Biochemist: The target is a galactose-binding like protein from Polyporales: MKSFFLLTSLAACALAQRMHIQAPTPGQTVSGNGTVTVELEQDPSLGPMRQTSVLIAIASCYDVCDQPDQWSPGTIVYNGGFDPEWNTSAPEKGHYQDFQVQLPGLQPGPIVFQVAHQYQVGGAELQPVFDYATVLVNVV

The starting antibody Fv is: VH: EVQLVQSGAEVKKPGSSVKVSCKASGYNITVPIMHWVRQAPGQGLEWIGEIYAFFGLTNYNQKFKDRATLTVDKSTSTAYMELSSLRSEDTAVYYCARGVSYSNYYGVFDIWGQGTLVTVSS VL: DIQMTQSPSSVSASVGDRVTITCKASQGISNYLAWYQQKPGKSPKLLIYAANNLASGVPSRFSDSGSGTDFTLTISSLQPEDFATYFCQQDFGFPFTFGGGTKVEIK

Structure prediction before any mutation:
Amino acid sequence: MKSFFLLTSLAACALAQRMHIQAPTPGQTVSGNGTVTVELEQDPSLGPMRQTSVLIAIASCYDVCDQPDQWSPGTIVYNGGFDPEWNTSAPEKGHYQDFQVQLPGLQPGPIVFQVAHQYQVGGAELQPVFDYATVLVNVV
Amino acid sequence: EVQLVQSGAEVKKPGSSVKVSCKASGYNITVPIMHWVRQAPGQGLEWIGEIYAFFGLTNYNQKFKDRATLTVDKSTSTAYMELSSLRSEDTAVYYCARGVSYSNYYGVFDIWGQGTLVTVSS
Amino acid sequence: DIQMTQSPSSVSASVGDRVTITCKASQGISNYLAWYQQKPGKSPKLLIYAANNLASGVPSRFSDSGSGTDFTLTISSLQPEDFATYFCQQDFGFPFTFGGGTKVEIK
Repeated sequence: MKSFFLLTSLAACALAQRMHIQAPTPGQTVSGNGTVTVELEQDPSLGPMRQTSVLIAIASCYDVCDQPDQWSPGTIVYNGGFDPEWNTSAPEKGHYQDFQVQLPGLQPGPIVFQVAHQYQVGGAELQPVFDYATVLVNVV
Repeated sequence: EVQLVQSGAEVKKPGSSVKVSCKASGYNITVPIMHWVRQAPGQGLEWIGEIYAFFGLTNYNQKFKDRATLTVDKSTSTAYMELSSLRSEDTAVYYCARGVSYSNYYGVFDIWGQGTLVTVSS
Repeated sequence: DIQMTQSPSSVSASVGDRVTITCKASQGISNYLAWYQQKPGKSPKLLIYAANNLASGVPSRFSDSGSGTDFTLTISSLQPEDFATYFCQQDFGFPFTFGGGTKVEIK
């Protein structure tokens, strides 16, 4: 009992279980009616993990980008699966997936991509969890 | 001004349930993630779970997954934490806390409620 | 669960002293660490997030250092208002967990 649980916990050292937004980069400029690549990287996990879904939304942060409670409501621009893969031609990136997001004709100004990632983690019994990340970009 | 105001202290018997409220003012309660944290007397802090009302998502600490329920009433700007099957070790101050997430740092709590003491005794 | 171990559990210091508090994670957590200050009878207050980012309004005498598993909060010159209990917290993995706290007492 003790050794099996302890090995699972200790074996996860130095590895994140979180998702990260690798693109767009903070402060990147984008066209308000263009397509933006959103690249999501899944940190490695030594324990069992199953992907459920990813939600990507955008919000205007106006002149208060440091005050998330004052942003516009998020507009969902993707809601679907997440199947990150390792790519031999870019081995340094780990497991990731690119999403092509069409912007809906936004006015110039800062916007925030909001990513909610639903997945399952655990040992003998998987538990549903979610993760959340954001990145600010500038519409020109 | 941004505030989180919690319901008053409660005394409960073992086996019962408690529902603590947390009213947000000065911001849209659905946009930031709302967290719940407790602190037993003279002890450290323990994360109960979180709710992201805009996306309808919840996470629970597995320790509480069968007993805790987090909800948000958008119309009253109020978050709720319900804990069932109370035991004496559930005696603690319960806090709601607003999460801040910039880039990849979302589990950080910038605004806290004043706390609600829940005492479980026979 | 990722265990967060703080030391010392308490420290007595004089105004002007340099105070150092350590926090150890049971596994690597990169820089996903925050520090909170809690005064008696009050809720916690965010000091530092993402290892070495000061929260708004926090004096520059507060800093942290470290990454991976070992982190240090430093108060460079202790002030009377710094009497409190300090907690570290990881937001690397679920559940989020806190250290046991370090009580700073002013002599």

Structural biologist: All structures and binding effects here are predicted from modelled interfaces, not measured.

Biochemist: Numbering sequentially along each chain, what do heavy Tyr102Phe and light Phe92Leu do?

Structural biologist: This variant is predicted to bind better and becomes the parent sequence. The starting antibody has no reliable placement on the target. Now light Leu92 makes a hydrophobic contact with target Leu15, while heavy Phe102 finds no consistent partner. Neither change can be credited alone.

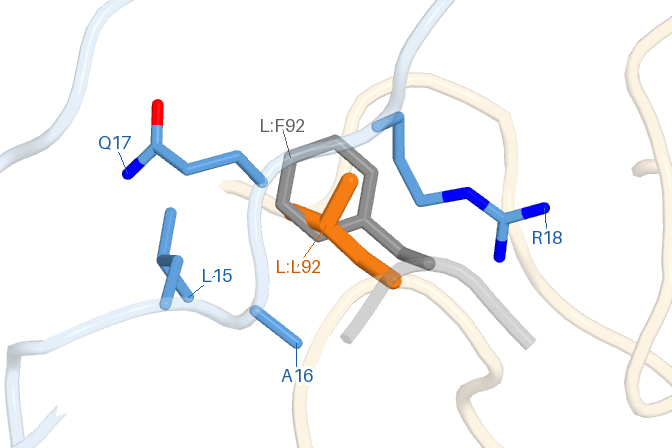
Light Phe92Leu is shown with the old side chain gray, the new one orange, and target Leu15, Ala16, Gln17 and Arg18 blue. Each close-up shows one of several predicted models, with close polar atoms joined by dashes; the description keeps to bonds found in a majority of the models.

Biochemist: What about heavy Glu50Trp?

Structural biologist: Predicted binding is far worse. Heavy Glu50 rests against target Phe130, and with tryptophan no convincing complex forms. The bulky ring probably lacks room.

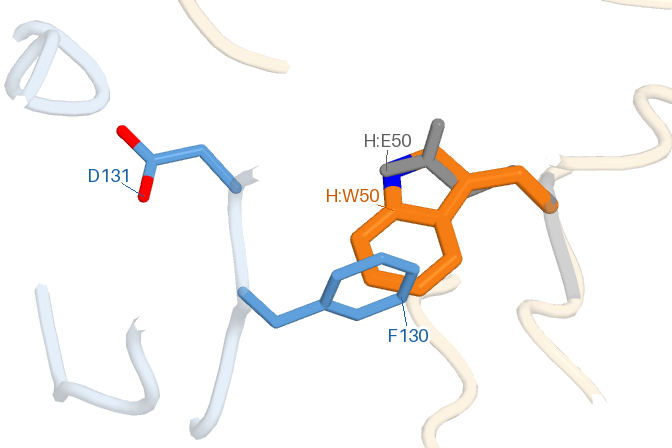
Heavy Glu50Trp is overlaid on the parent pose beside target Phe130 and Asp131.

Biochemist: And light Phe94Val?

Structural biologist: It is predicted to bind far worse. The phenylalanine covers target Ala16 and Val129, whereas valine leaves the docking uncertain. Though hydrophobic, valine may be too short to span that patch.

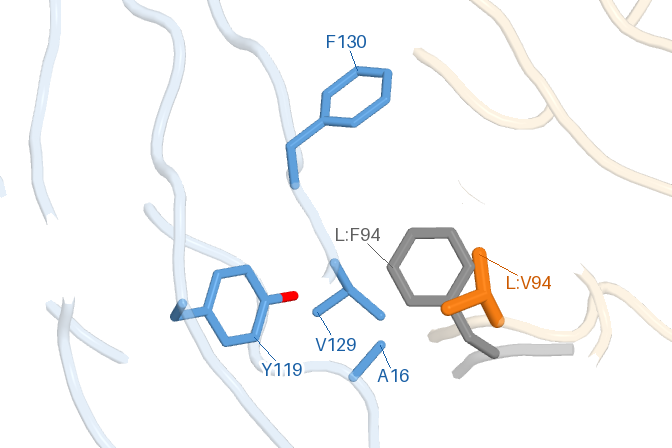
Light Phe94Val is overlaid on the parent pose near target Ala16, Val129 and Phe130.

Biochemist: How do heavy Phe55Asp and Ser103Lys fare?

Structural biologist: Far worse in predicted binding, with no dependable placement. Heavy Phe55 lies against target Leu55, Ala116 and Tyr132, while heavy Ser103 only grazes target Thr134. Burying aspartate in that nonpolar patch is probably costly, although the lysine may contribute.

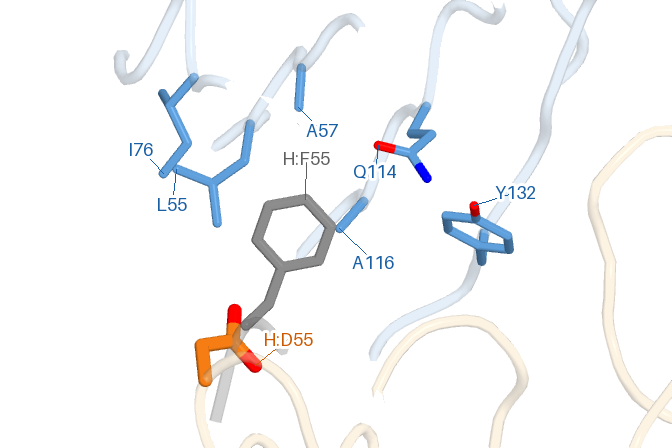
Heavy Phe55Asp is overlaid on the parent pose among target Leu55, Ala116 and Tyr132.

Biochemist: What does heavy Leu57Ile do?

Structural biologist: The variant is predicted to bind far worse. Leucine fits against target Gln118 and Phe130, but its isomer gives no settled complex. Isoleucine branches closer to the backbone, so shape may matter here beyond hydrophobicity.

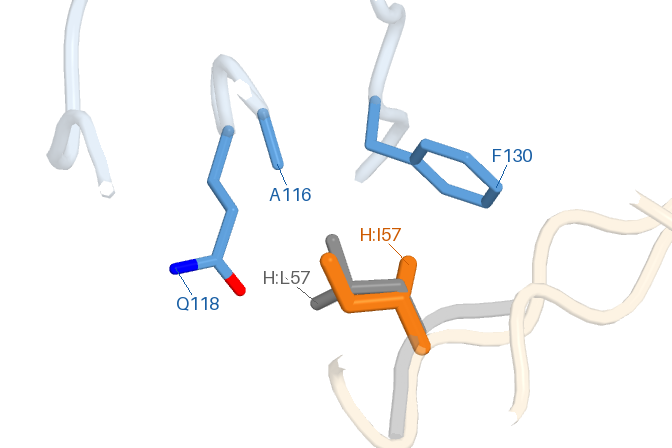
Heavy Leu57Ile is overlaid on the parent pose beside target Gln118 and Phe130.

Biochemist: And heavy Leu57Trp with light Tyr32Gln?

Structural biologist: Predicted binding is again far worse, and the docking is uncertain. Tryptophan may crowd target Gln118 and Phe130, while glutamine removes the light-chain ring lying against target Arg18. Either could be responsible.

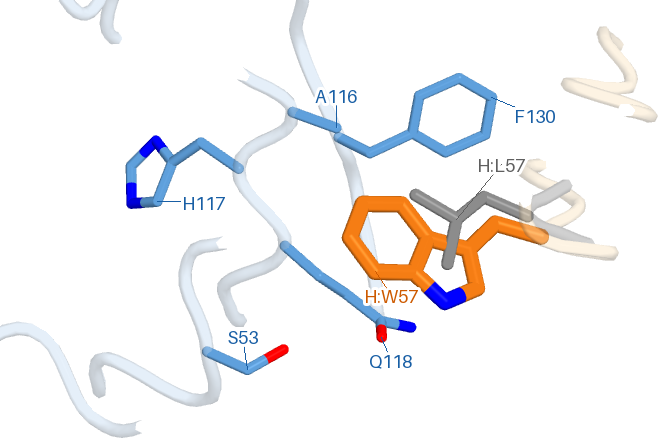
Heavy Leu57Trp appears with target Ala116, Gln118 and Phe130.

Biochemist: What happens with heavy Tyr27Gly and Leu57Ile together?

Structural biologist: The pair is predicted to bind far worse, without a trustworthy placement. Glycine removes the ring touching target Asp69, but the isoleucine is already damaging alone, so glycine's effect is unknown.

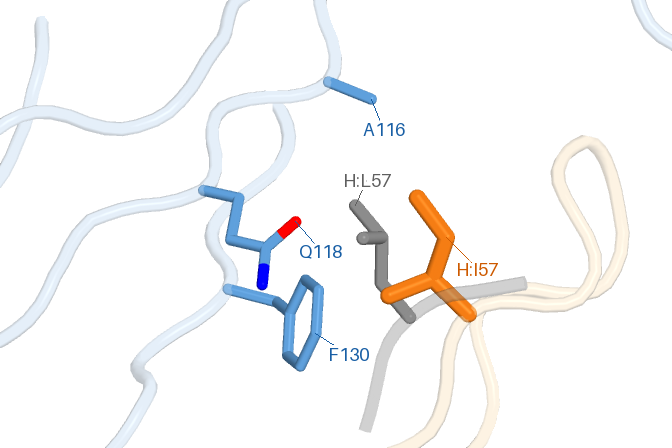
Heavy Leu57Ile appears with target Ala116, Gln118 and Phe130.

Biochemist: How about heavy Ile33Asp and Glu50Leu?

Structural biologist: Modelled binding is far worse, and no clear arrangement emerges. Both original residues touch target Phe130, and heavy Ile33 also meets target Tyr132. A carboxylate plausibly suits those rings poorly, though the leucine could also hurt.

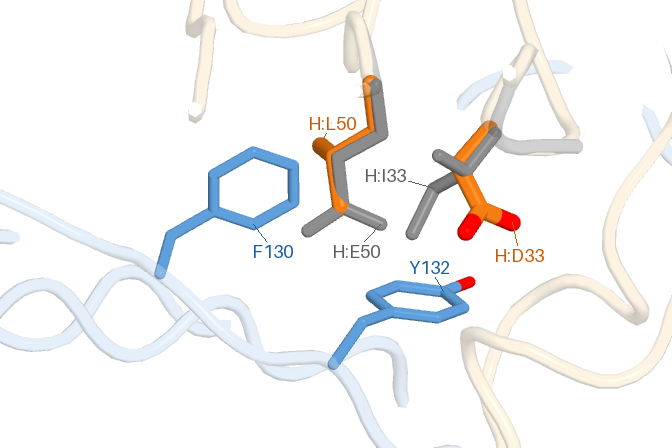
Heavy Ile33Asp and Glu50Leu are overlaid on the parent pose beside target Phe130 and Tyr132.

Biochemist: What comes of heavy Tyr52Phe with the reversion Phe102Tyr?

Structural biologist: This variant is predicted to bind far better, and both changes enter the parent sequence. Heavy Phe52 still sits against target Phe130 and Tyr132, giving up a hydrogen bond to the latter. Heavy Tyr102 reaches target Pro68, where phenylalanine has no steady partner, while heavy Val31 leaves target Trp71. The hydroxyl at heavy 52 seems dispensable, but either change could supply the gain.

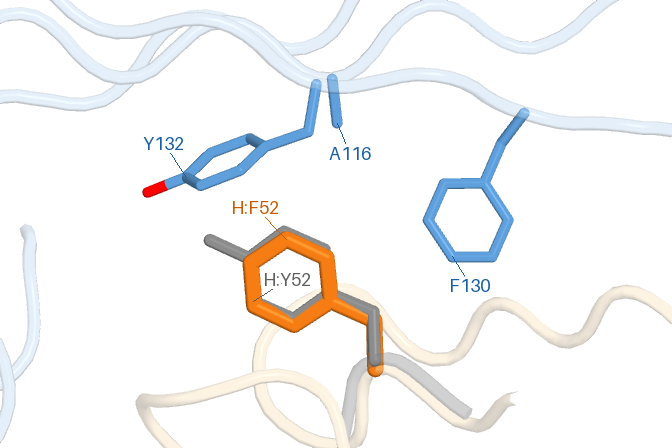
Heavy Tyr52Phe is shown with target Ala116, Phe130 and Tyr132.

Biochemist: And heavy Ser103Gly with light Leu92Phe?

Structural biologist: Predicted binding is about the same, so the parent sequence stays. Glycine keeps the main-chain hydrogen bond with target Thr134, which needs no side chain. Another bond to that threonine disappears, but heavy Ser101 gains one. Light 92 trades target Leu15 and Arg18 for Ala16.

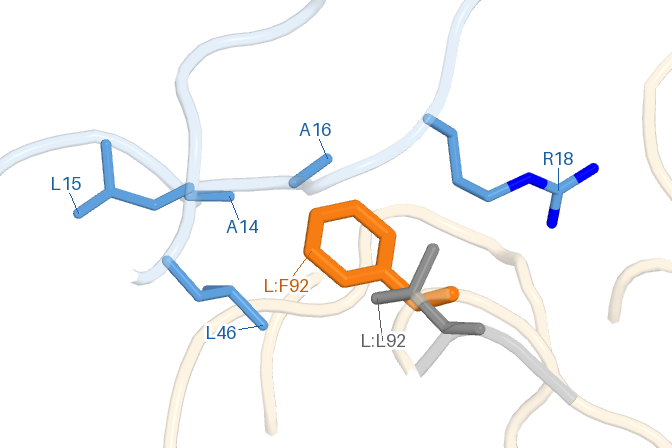
Light Leu92Phe is shown with target Leu15, Ala16 and Arg18.

Biochemist: What about heavy Asn104Ser and light Gly93Leu?

Structural biologist: They make predicted binding far worse. Heavy 104 loses its backbone hydrogen bond to target Arg18 and merely brushes it. Light Leu93 presses more closely on target Gln17, but light Phe94 loses target Phe130 and heavy Ile33 loses target Tyr132. Those aromatic contacts may outweigh the new packing.

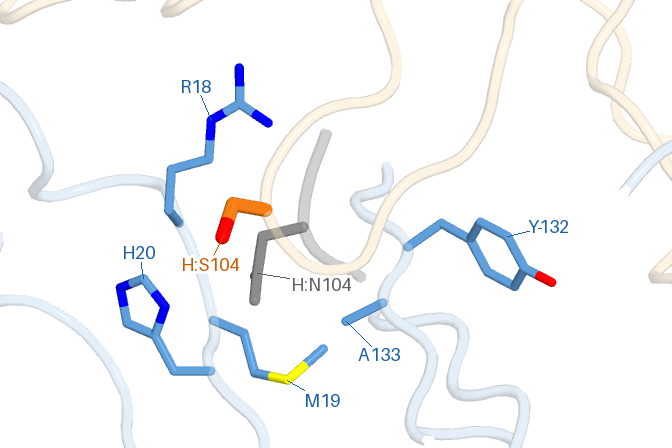
Heavy Asn104Ser appears near target Arg18, His20 and Ala133.

Biochemist: How do heavy Pro32Gly and Phe52Arg turn out?

Structural biologist: That variant is predicted to bind far worse and has no reliable docking. The proline touches target Asp69, and the phenylalanine target Phe130 and Tyr132. Arginine may fit that aromatic patch poorly, and glycine may loosen its loop.

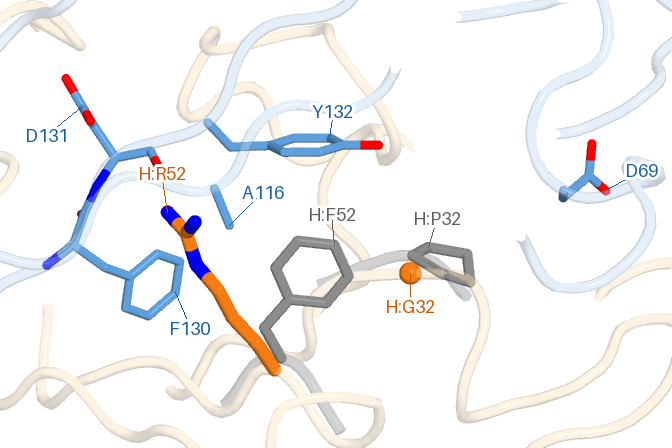
Heavy Phe52Arg and Pro32Gly are overlaid on the parent pose with target Asp69, Phe130 and Tyr132.

Biochemist: And heavy Pro32Ala alone?

Structural biologist: It is predicted to bind far better and becomes the parent sequence. The contact moves from target Asp69 to Pro68. Heavy Val2, Asn28 and Val31 gain target Asp69, Pro73 and Trp71, respectively, although some contacts disappear, including heavy Ser101 with target Tyr132. Removing proline's constraint may let the first heavy-chain binding loop settle against this target loop.

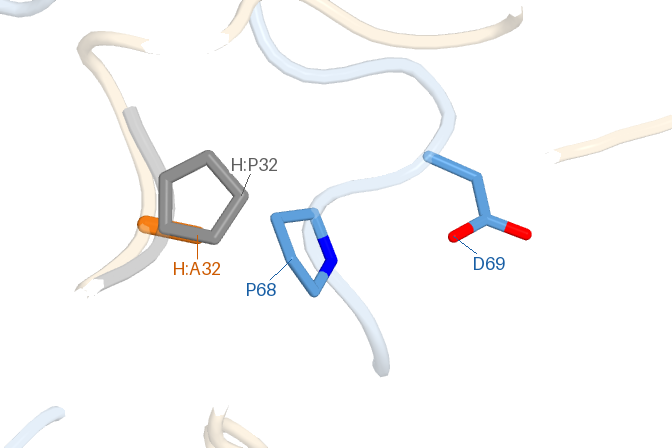
Heavy Pro32Ala is shown beside target Pro68 and Asp69.

Biochemist: What do heavy Tyr27Leu and Leu57Pro do?

Structural biologist: Predicted binding becomes far worse. Heavy 27 still touches target Asp69, and heavy 57 target Gln118 and Phe130, so those contacts don't explain it. The antibody shifts, however, gaining hydrogen bonds elsewhere while heavy Val31 loses its bond to target Gln114 and heavy Ala32 leaves target Pro68. Proline may distort its loop, but its effect isn't isolated.

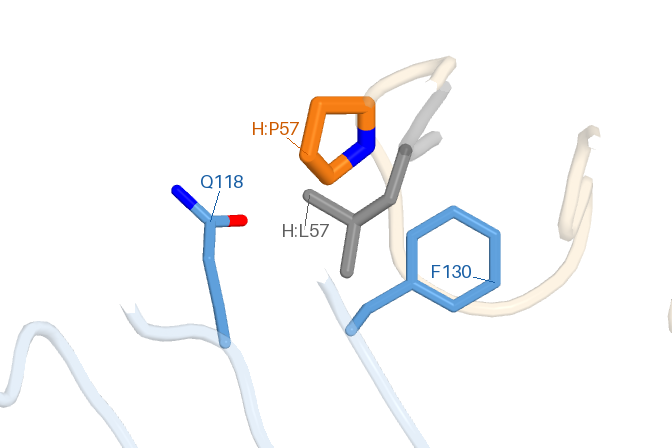
Heavy Leu57Pro appears with target Gln118 and Phe130, with the parent overlaid on the new pose.

Biochemist: How about heavy Phe54Leu and Thr58Met?

Structural biologist: Predicted binding is essentially unchanged, and neither is kept. Heavy 54 exchanges target Ala57, Pro73 and Ile76 for Gly74, while heavy 58 only skims target Phe130 either way. Heavy Ser101 switches from target Gln67 and Trp71 to Tyr132 and Thr134, possibly compensating for the smaller side chain at heavy 54.

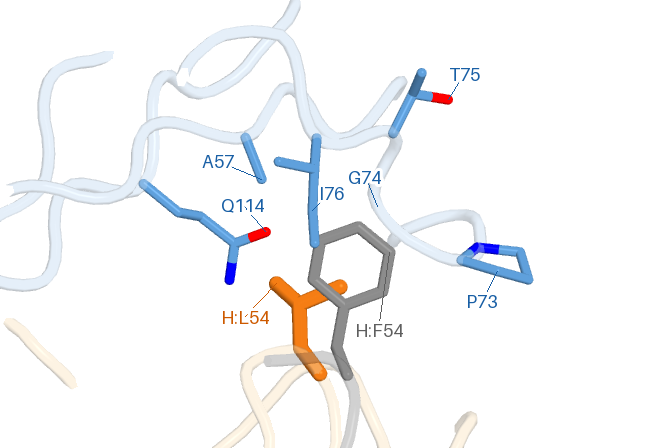
Heavy Phe54Leu is shown among target Ala57, Pro73, Gly74 and Ile76.

Biochemist: And heavy Thr30Trp with Arg98Tyr?

Structural biologist: The combination is predicted to bind far worse. Tryptophan makes fuller contact with target Pro73, but tyrosine replaces arginine's salt bridge to target Asp69 with simple packing and loses target Pro68. Heavy Val31 also loses target Trp71 and Gln114. The missing charge pair is a plausible cause, though tryptophan's bulk could contribute.

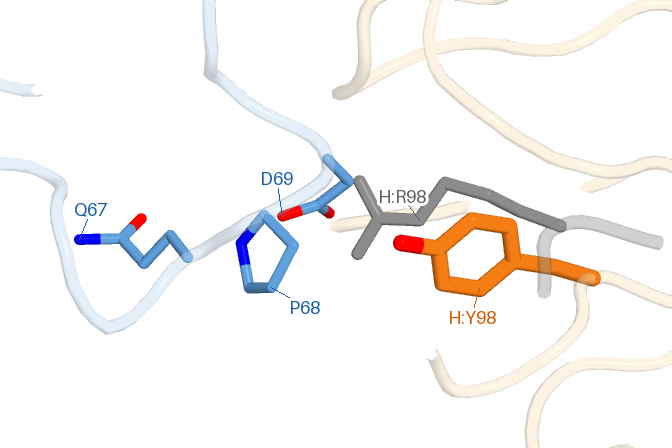
Heavy Arg98Tyr appears with target Gln67, Pro68 and Asp69.

Biochemist: Which design comes out best overall?

Structural biologist: The one carrying heavy Pro32Ala, heavy Tyr52Phe and light Phe92Leu, which is predicted to bind far better than the start, with a confidently modelled interface. Its sequence is: VH: EVQLVQSGAEVKKPGSSVKVSCKASGYNITVAIMHWVRQAPGQGLEWIGEIFAFFGLTNYNQKFKDRATLTVDKSTSTAYMELSSLRSEDTAVYYCARGVSYSNYYGVFDIWGQGTLVTVSS VL: DIQMTQSPSSVSASVGDRVTITCKASQGISNYLAWYQQKPGKSPKLLIYAANNLASGVPSRFSDSGSGTDFTLTISSLQPEDFATYFCQQDLGFPFTFGGGTKVEIK

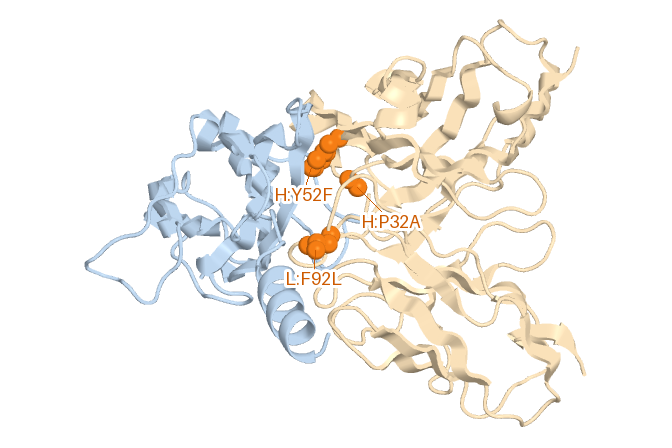
The whole final complex shows the target pale blue, the antibody pale orange, and side chains differing from the start as orange spheres.

Biochemist: What does this target want from a binder?

Structural biologist: The predictions favor closely fitted hydrophobic side chains over its strands: heavy Ile33 and Phe52 on target Phe130 and Tyr132, heavy Phe55 on target Leu55 and Ala116, heavy Leu57 on target Gln118 and Phe130, and light Phe94 on target Val129 and Phe130.

Around that core, they favor alanine over proline at heavy 32, beside target Pro68. They also support keeping positively charged heavy Arg98 opposite target Asp69, heavy Asn104 hydrogen bonding to target Arg18 and His20, and heavy Asn59 and Tyr106 bonding to the backbone of target Phe130.

Heavy 54, 58 and 103 and light 92 look more tolerant, at least in the pairs tried. The clearest things to avoid are tryptophan at heavy 50, isoleucine at heavy 57 and valine at light 94. Paired changes also argue, less directly, against charges at heavy 33, 52 and 55.